# Fitting a minibinder to a muconolactone isomerase domain

The surface this binder covered is a largely nonpolar, helical face of a muconolactone isomerase domain-containing protein from Anaerolineae, bordered by loops and strands. The binder had 72 residues and lay across it with two helices.

Target sequence: MKFLASNQMKQAPTAEVMALFPAEQARVAELMAQGVLEKLYVAADYSKAWLVFQAESEEIARQAVESLPLHKFLQVELTPLAEMN

Starting binder: GKSKAELFKKLIRELNIIQNEIFEAYKRRMDENGASDEEKEEFIEEFKEGQETFEETAEKLLKKLEEEEKNQ

Predicted complex (target, then binder):
Amino acid sequence: MKFLASNQMKQAPTAEVMALFPAEQARVAELMAQGVLEKLYVAADYSKAWLVFQAESEEIARQAVESLPLHKFLQVELTPLAEMN
Amino acid sequence: GKSKAELFKKLIRELNIIQNEIFEAYKRRMDENGASDEEKEEFIEEFKEGQETFEETAEKLLKKLEEEEKNQ
Repeated sequence: MKFLASNQMKQAPTAEVMALFPAEQARVAELMAQGVLEKLYVAADYSKAWLVFQAESEEIARQAVESLPLHKFLQVELTPLAEMN
Repeated sequence: GKSKAELFKKLIRELNIIQNEIFEAYKRRMDENGASDEEKEEFIEEFKEGQETFEETAEKLLKKLEEEEKNQ
């Protein structure tokens, strides 16, 4: 199944949060290499991001999201995705 | 077509570009907000340390993909 994670900053990013961005991207690269993260979309002003996960359940998708270094600074909503033809 | 390893290299290159853009943009924001030299130096050190970890991680992942393709 596929899940859309919609991410938004809970508050304005601090220097601490911004310094974690490369570690976040390292984890993104790991998840993409494993086939768990299929797509990443980032708003042009970097205020929001949308991630498409391939997971067997919402709980597995949530575990993948929670493995991201920035997850505790983000408001995250998971939406299961239907396949449309 | 392109192999998985080649597509991954392209992804890593794009991520590096975004990292550098964010780095420069946030440094400018700190200056505009009157951040101290100490605050800026701490951010620079921490961000660059993270970039080194990113590069090490990306290199390991690329080696794994290349080995998988050789064994197939």

The binder's first helix ran from F8, against target A29 and A33, to Y26, which hydrogen bonded to the backbone of target P13 and A15. Its second helix covered the target from A15 to E30. Each variant was made from the best design so far, the baseline, and compared with it. All structures and effects on binding were computed, not measured by experiment.

## I18R + E46M

The I18R + E46M variant was predicted to bind on par with the baseline. Arginine rested on target F21 as isoleucine had, while methionine settled against target A19, which glutamate had only grazed. Binder Y26 lost its hydrogen bond to target P13, perhaps offsetting that gain. Neither edit was kept.

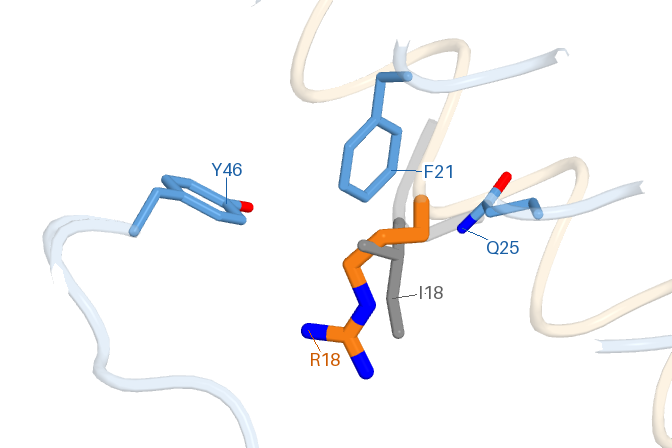
I18R beside target F21, Q25 and Y46, with the old side chain gray, the new one orange and target residues blue. Here and below, any dashes link polar atoms that lie close in one sampled model; only those that persist from model to model count as bonds in the text.

## Q51M

As for Q51M, the binder ended up with weaker predicted binding. Both side chains lay against target P22, and binder L61 even gained contact with target A33. The contacts did not explain the decline, and the edit was dropped.

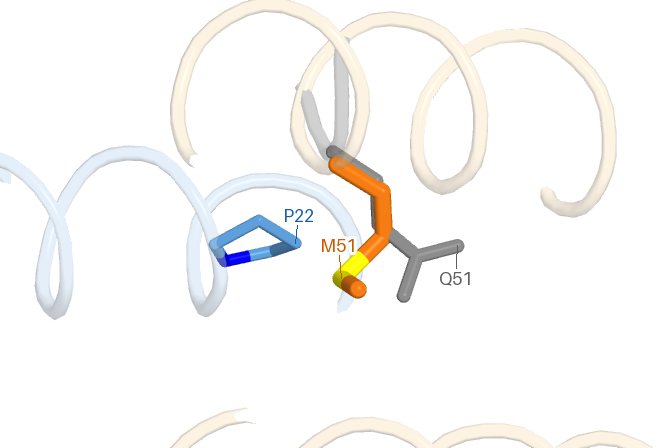
Q51M next to target P22.

## F47W + L61Y

The computed effect of F47W + L61Y on binding was negative. Tryptophan extended phenylalanine's reach from target M18 and P22 to A19 and F21, while tyrosine traded leucine's contacts with target A29 and E30 for A33. Binder Y26 lost its backbone hydrogen bonds. The bulkier rings may have disturbed the seating of the helices.

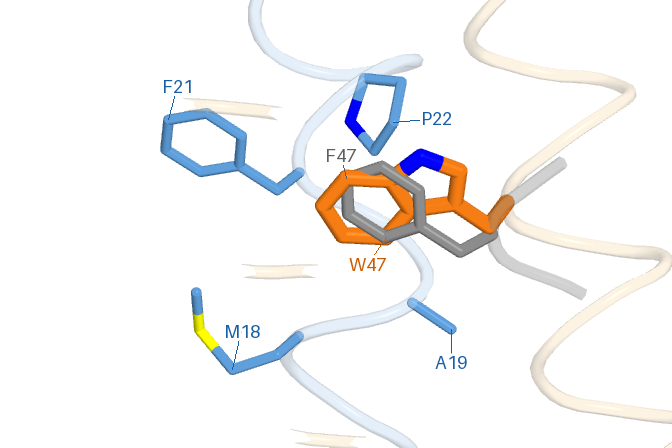
F47W among target M18, A19, F21 and P22.

## L15V + Y26R

The L15V + Y26R variant was expected to bind more weakly than the baseline. The binder took a different pose, with valine touching target F21 as well as Q25. Arginine merely brushed target A12, losing tyrosine's hydrogen bonds and its contact with target A15 and M18. A charged side chain may suit that nonpolar patch poorly.

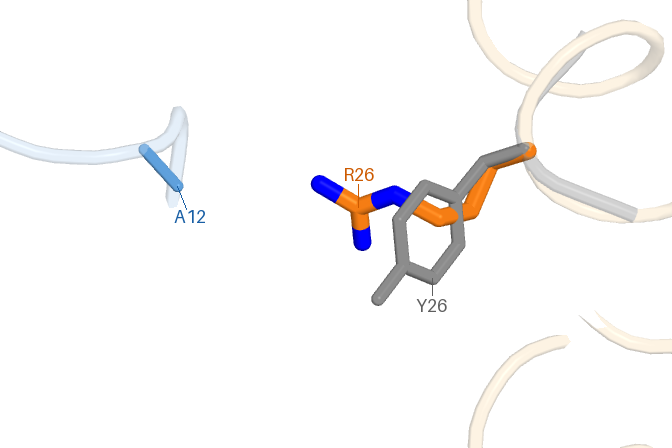
Y26R near target A12, with the old binder laid onto the new pose.

## I18M

With I18M, the binder ended up binding better in the model. Isoleucine had touched only target F21, whereas methionine also reached V42 and Y46. Its longer, unbranched side chain probably let it thread between these residues and bury more nonpolar surface. This variant became the baseline.

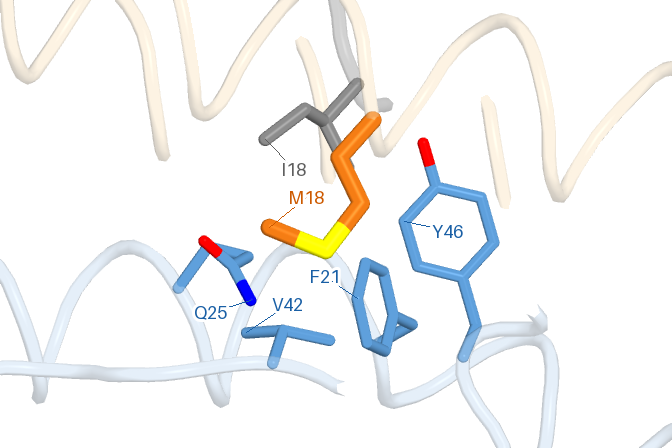
I18M with target F21, Q25, V42 and Y46.

## M18F + Y26F + F47Q + G50D

The predicted effect of M18F + Y26F + F47Q + G50D was strongly negative. No reliable pose emerged, so the new contacts could not be read. The edits replaced the flexible methionine with a rigid ring, removed tyrosine's hydroxyl and put polar groups at two positions facing target P22. Any of these could have contributed.

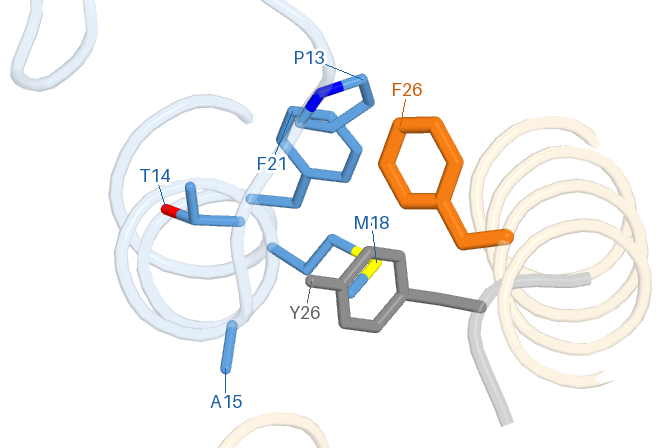
Y26F with target P13, T14, A15, M18 and F21.

## Y26L + Q51V

The Y26L + Q51V variant was predicted to bind far more weakly than the baseline. Leucine retained target M18 but lost tyrosine's hydrogen bonds and its contact with target T14 and A15. Valine still touched target P22, though binder Q19 no longer did, and binder F43 left target M18. This end of the interface appeared to loosen.

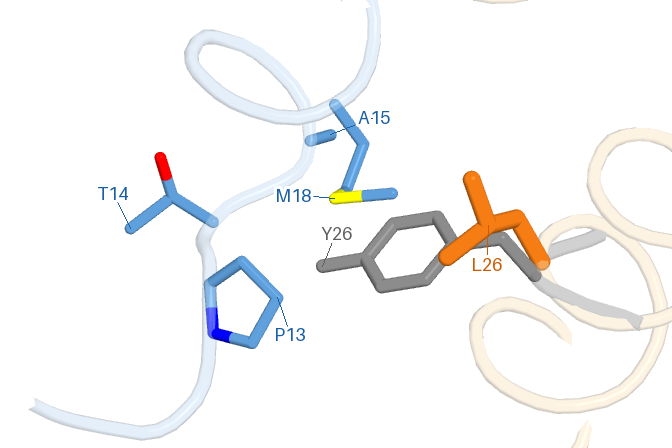
Y26L beside target P13, T14, A15 and M18.

## I12D + L15M

As for I12D + L15M, modelled binding ended up much worse. Isoleucine had skimmed target A29, but aspartate found no lasting partner. Methionine stayed on target Q25, as leucine had. Further along, binder M18 lost target V42 and binder E21 lost target Y46, suggesting that the damage spread along the helix.

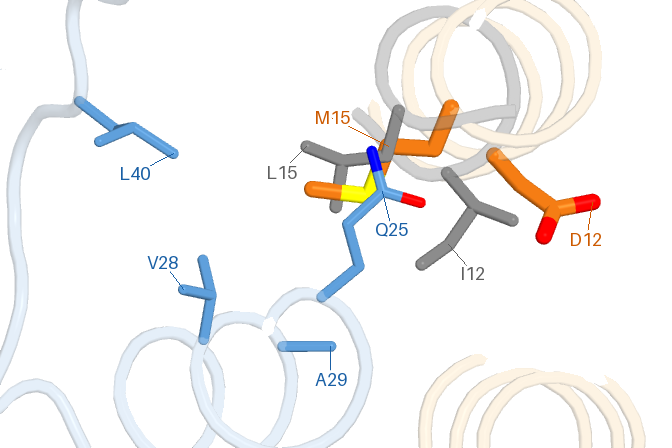
L15M and I12D near target Q25, V28, A29 and L40.

## L15M + Q19W

The effect of L15M + Q19W on predicted binding was sharply negative. Methionine added target V28 and A29 to its contact with Q25, while tryptophan kept glutamine's hold on target F21 and P22 but lost Q25. The pose shifted, separating binder M18 from target F21 and binder Y26 from target A15. The added bulk may have displaced the helix.

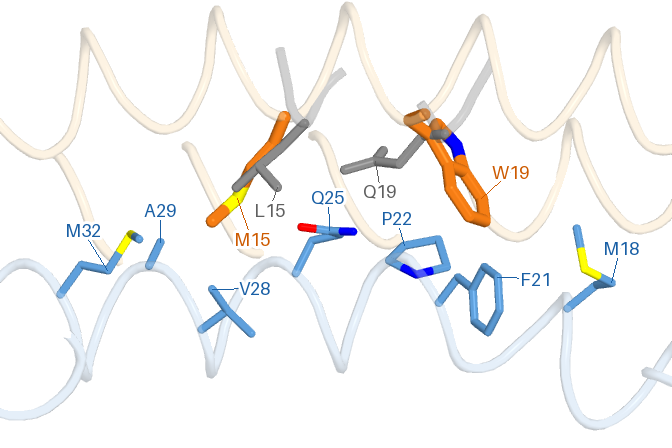
Q19W and L15M with target F21, P22, Q25, V28 and A29.

## F8L + L15Q + M18H + F54L

The F8L + L15Q + M18H + F54L variant was expected to show far weaker binding than the baseline. In a different pose, binder position 8 moved from target A29 and A33 to Q25 and A26, position 15 from Q25 to F21, and position 54 from Q25 and A26 to F21 and P22. Histidine hydrogen bonded to target Y46 but lacked methionine's contacts with F21 and V42. Smaller or more polar side chains apparently could not hold the original alignment.

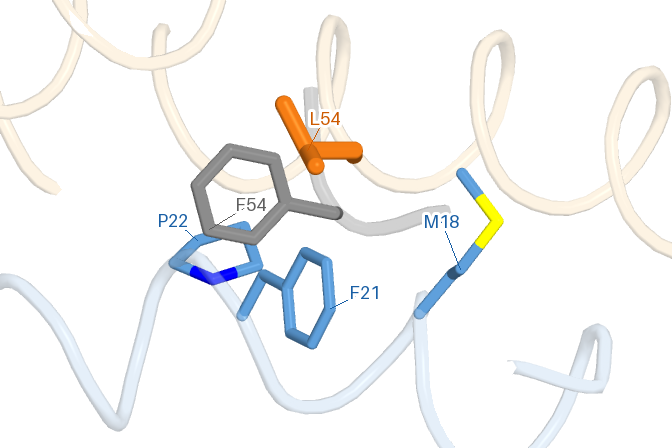
F54L near target M18, F21 and P22, with the old binder laid onto the new pose.

## I12M + L15A + Y26K + F54L

With I12M + L15A + Y26K + F54L, the binder ended up binding far worse in the prediction. The pose changed again: methionine landed on target P22 and Q25, and leucine on F21 and P22. Alanine remained on target Q25, but lysine kept none of tyrosine's contacts, echoing the earlier arginine.

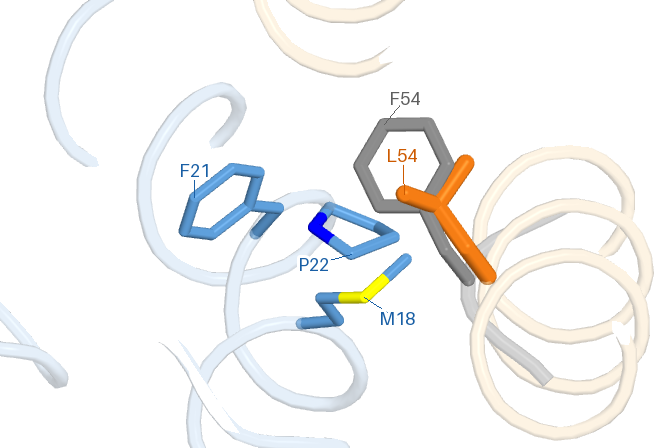
F54L beside target M18, F21 and P22, with the old binder overlaid on the new pose.

## L11F + E21D

The computed effect of L11F + E21D on binding was positive. Leucine had met only target M32, while phenylalanine also covered V28 and L40, and binder F8 gained M32. Aspartate preserved glutamate's hydrogen bond and contact with target Y46. A broad ring filling a nonpolar patch was a plausible explanation, though the edits were not separated. Both entered the baseline.

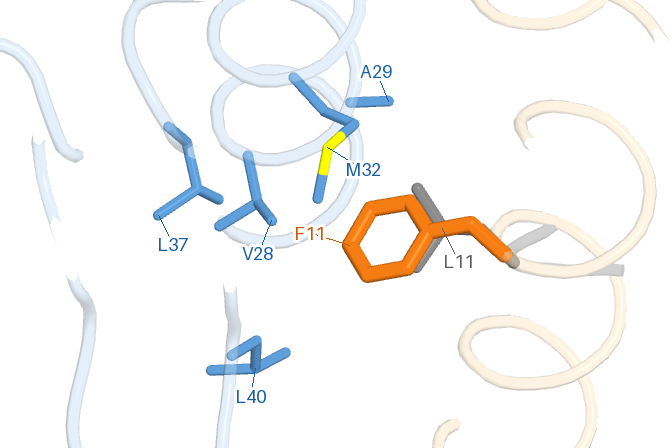
L11F among target V28, A29, M32, L37 and L40.

## F11L + E46R + F47L + F54Y

The F11L + E46R + F47L + F54Y variant was predicted to bind much more weakly than the baseline. The pose slid, and binder L11 lost target M32 and L40, lying on Q25, V28 and A29 instead. Binder L47 moved from target P22 to P13, T14 and M18, and tyrosine from Q25 and A26 to M18, F21 and P22. Arginine only grazed target A15. The three replaced phenylalanines may have helped keep the helices aligned.

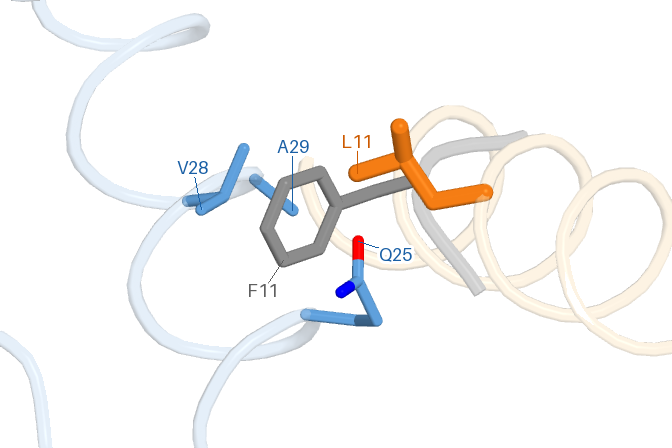
F11L by target Q25, V28 and A29, with the old binder laid onto the new pose.

## K4R + I22K + Q51M + E69D

As for K4R + I22K + Q51M + E69D, the binder ended up with better predicted binding. Arginine hydrogen bonded to the backbone of target A33, where lysine had made no steady contact, and binder L65 also reached A33. The new lysine lost isoleucine's contact with target M18 but kept F21 and Y46. Methionine stayed on target P22, and position 69 remained off the interface.

A firmer grip around target A33 may explain the gain, but no edit could be credited individually. All four entered the baseline, including Q51M, which had been unfavorable alone in the starting design.

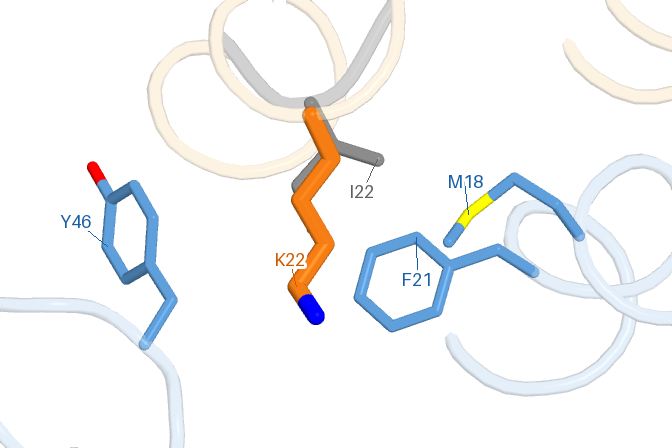
I22K with target M18, F21 and Y46.

## L15I + L65F

The modelled effect of L15I + L65F on binding was negative. The new side chains kept their respective partners, target Q25 and A33. However, binder R4 and F8 both lost A33, despite a new hydrogen bond from binder K22 to the target Y46 backbone. The larger ring may have crowded its neighbors.

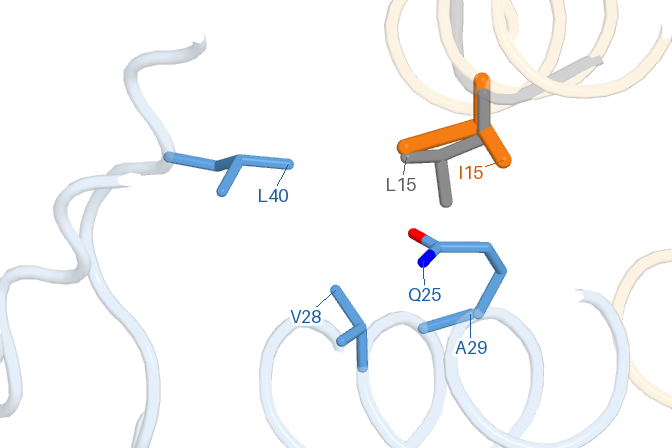
L15I near target Q25, V28, A29 and L40.

## K22I + Y26T + E46A + E66Q

The K22I + Y26T + E46A + E66Q variant was expected to bind on par with the baseline. Threonine gave up tyrosine's hydrogen bonds but stayed on target A15 and M18. Isoleucine regained target M18, and binder M30 reached target A15, possibly compensating. Binder positions 46 and 66 still made little or no contact. The baseline stood.

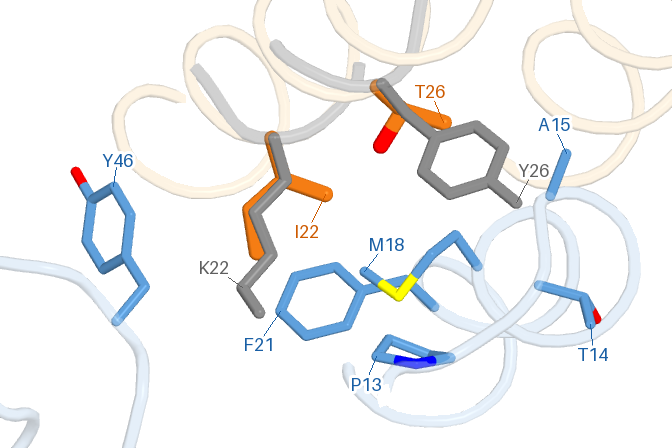
Y26T and K22I with target P13, A15, M18, F21 and Y46.

## K22I + Y26V

With K22I + Y26V, predicted binding ended up about as good as before. Isoleucine matched lysine's contacts with target F21 and Y46. Valine covered target A15 and M18, and binder M30 again joined in on A15. Since valine's side chain cannot hydrogen bond, tyrosine's bonds appeared dispensable here, provided the patch stayed covered. These edits were not kept.

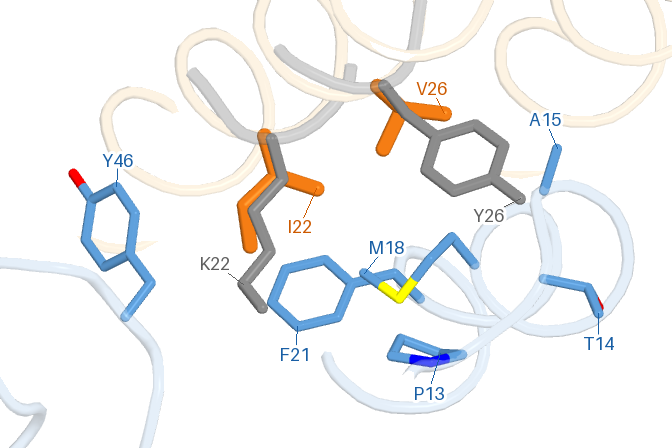
Y26V and K22I with target P13, A15, M18, F21 and Y46.

## What this target wants from a binder

The best design carried K4R + L11F + I18M + E21D + I22K + Q51M + E69D. It had a confidently modelled interface and was predicted to bind far better than the start.

Final binder: GKSRAELFKKFIRELNIMQNDKFEAYKRRMDENGASDEEKEEFIEEFKEGMETFEETAEKLLKKLEEEDKNQ

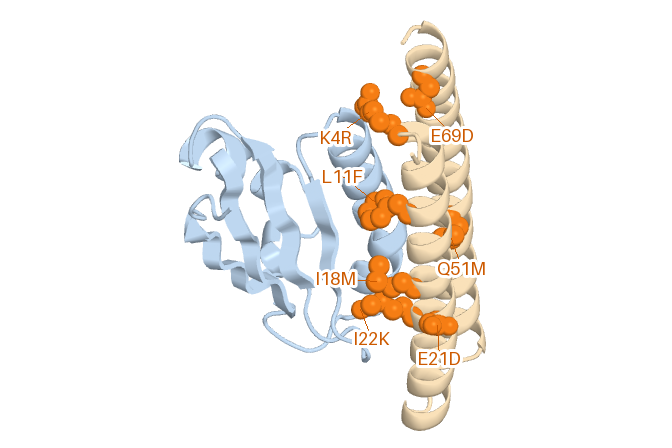
The final complex, with the target pale blue, the binder pale orange and side chains that differ from the start as orange spheres.

The predictions favored nonpolar side chains that reached from the target's helical face to its strands. Methionine at binder position 18, against target F21, V42 and Y46, was the one gain isolated to a single edit. Phenylalanine at 11, against target V28, M32 and L40, appeared to work similarly. At the edges, the favored design had arginine at 4 bonding to the target A33 backbone and an acidic residue at 21 bonding to target Y46.

Binder position 26 seemed to need a side chain covering both target A15 and M18. Tyrosine served, as did threonine or valine alongside isoleucine at 22, whereas variants with arginine, lysine or leucine lost that coverage.

The predictions also favored keeping binder L15 on target Q25, and binder F8, F47 and F54 along the helical face. Every variant that changed them fared worse, though always with other edits present. Extra bulk at binder positions 19, 47, 61 and 65 and aspartate at 12 looked best avoided, with the same caveat. New contacts tended to help only when the binder kept its pose and its existing grip.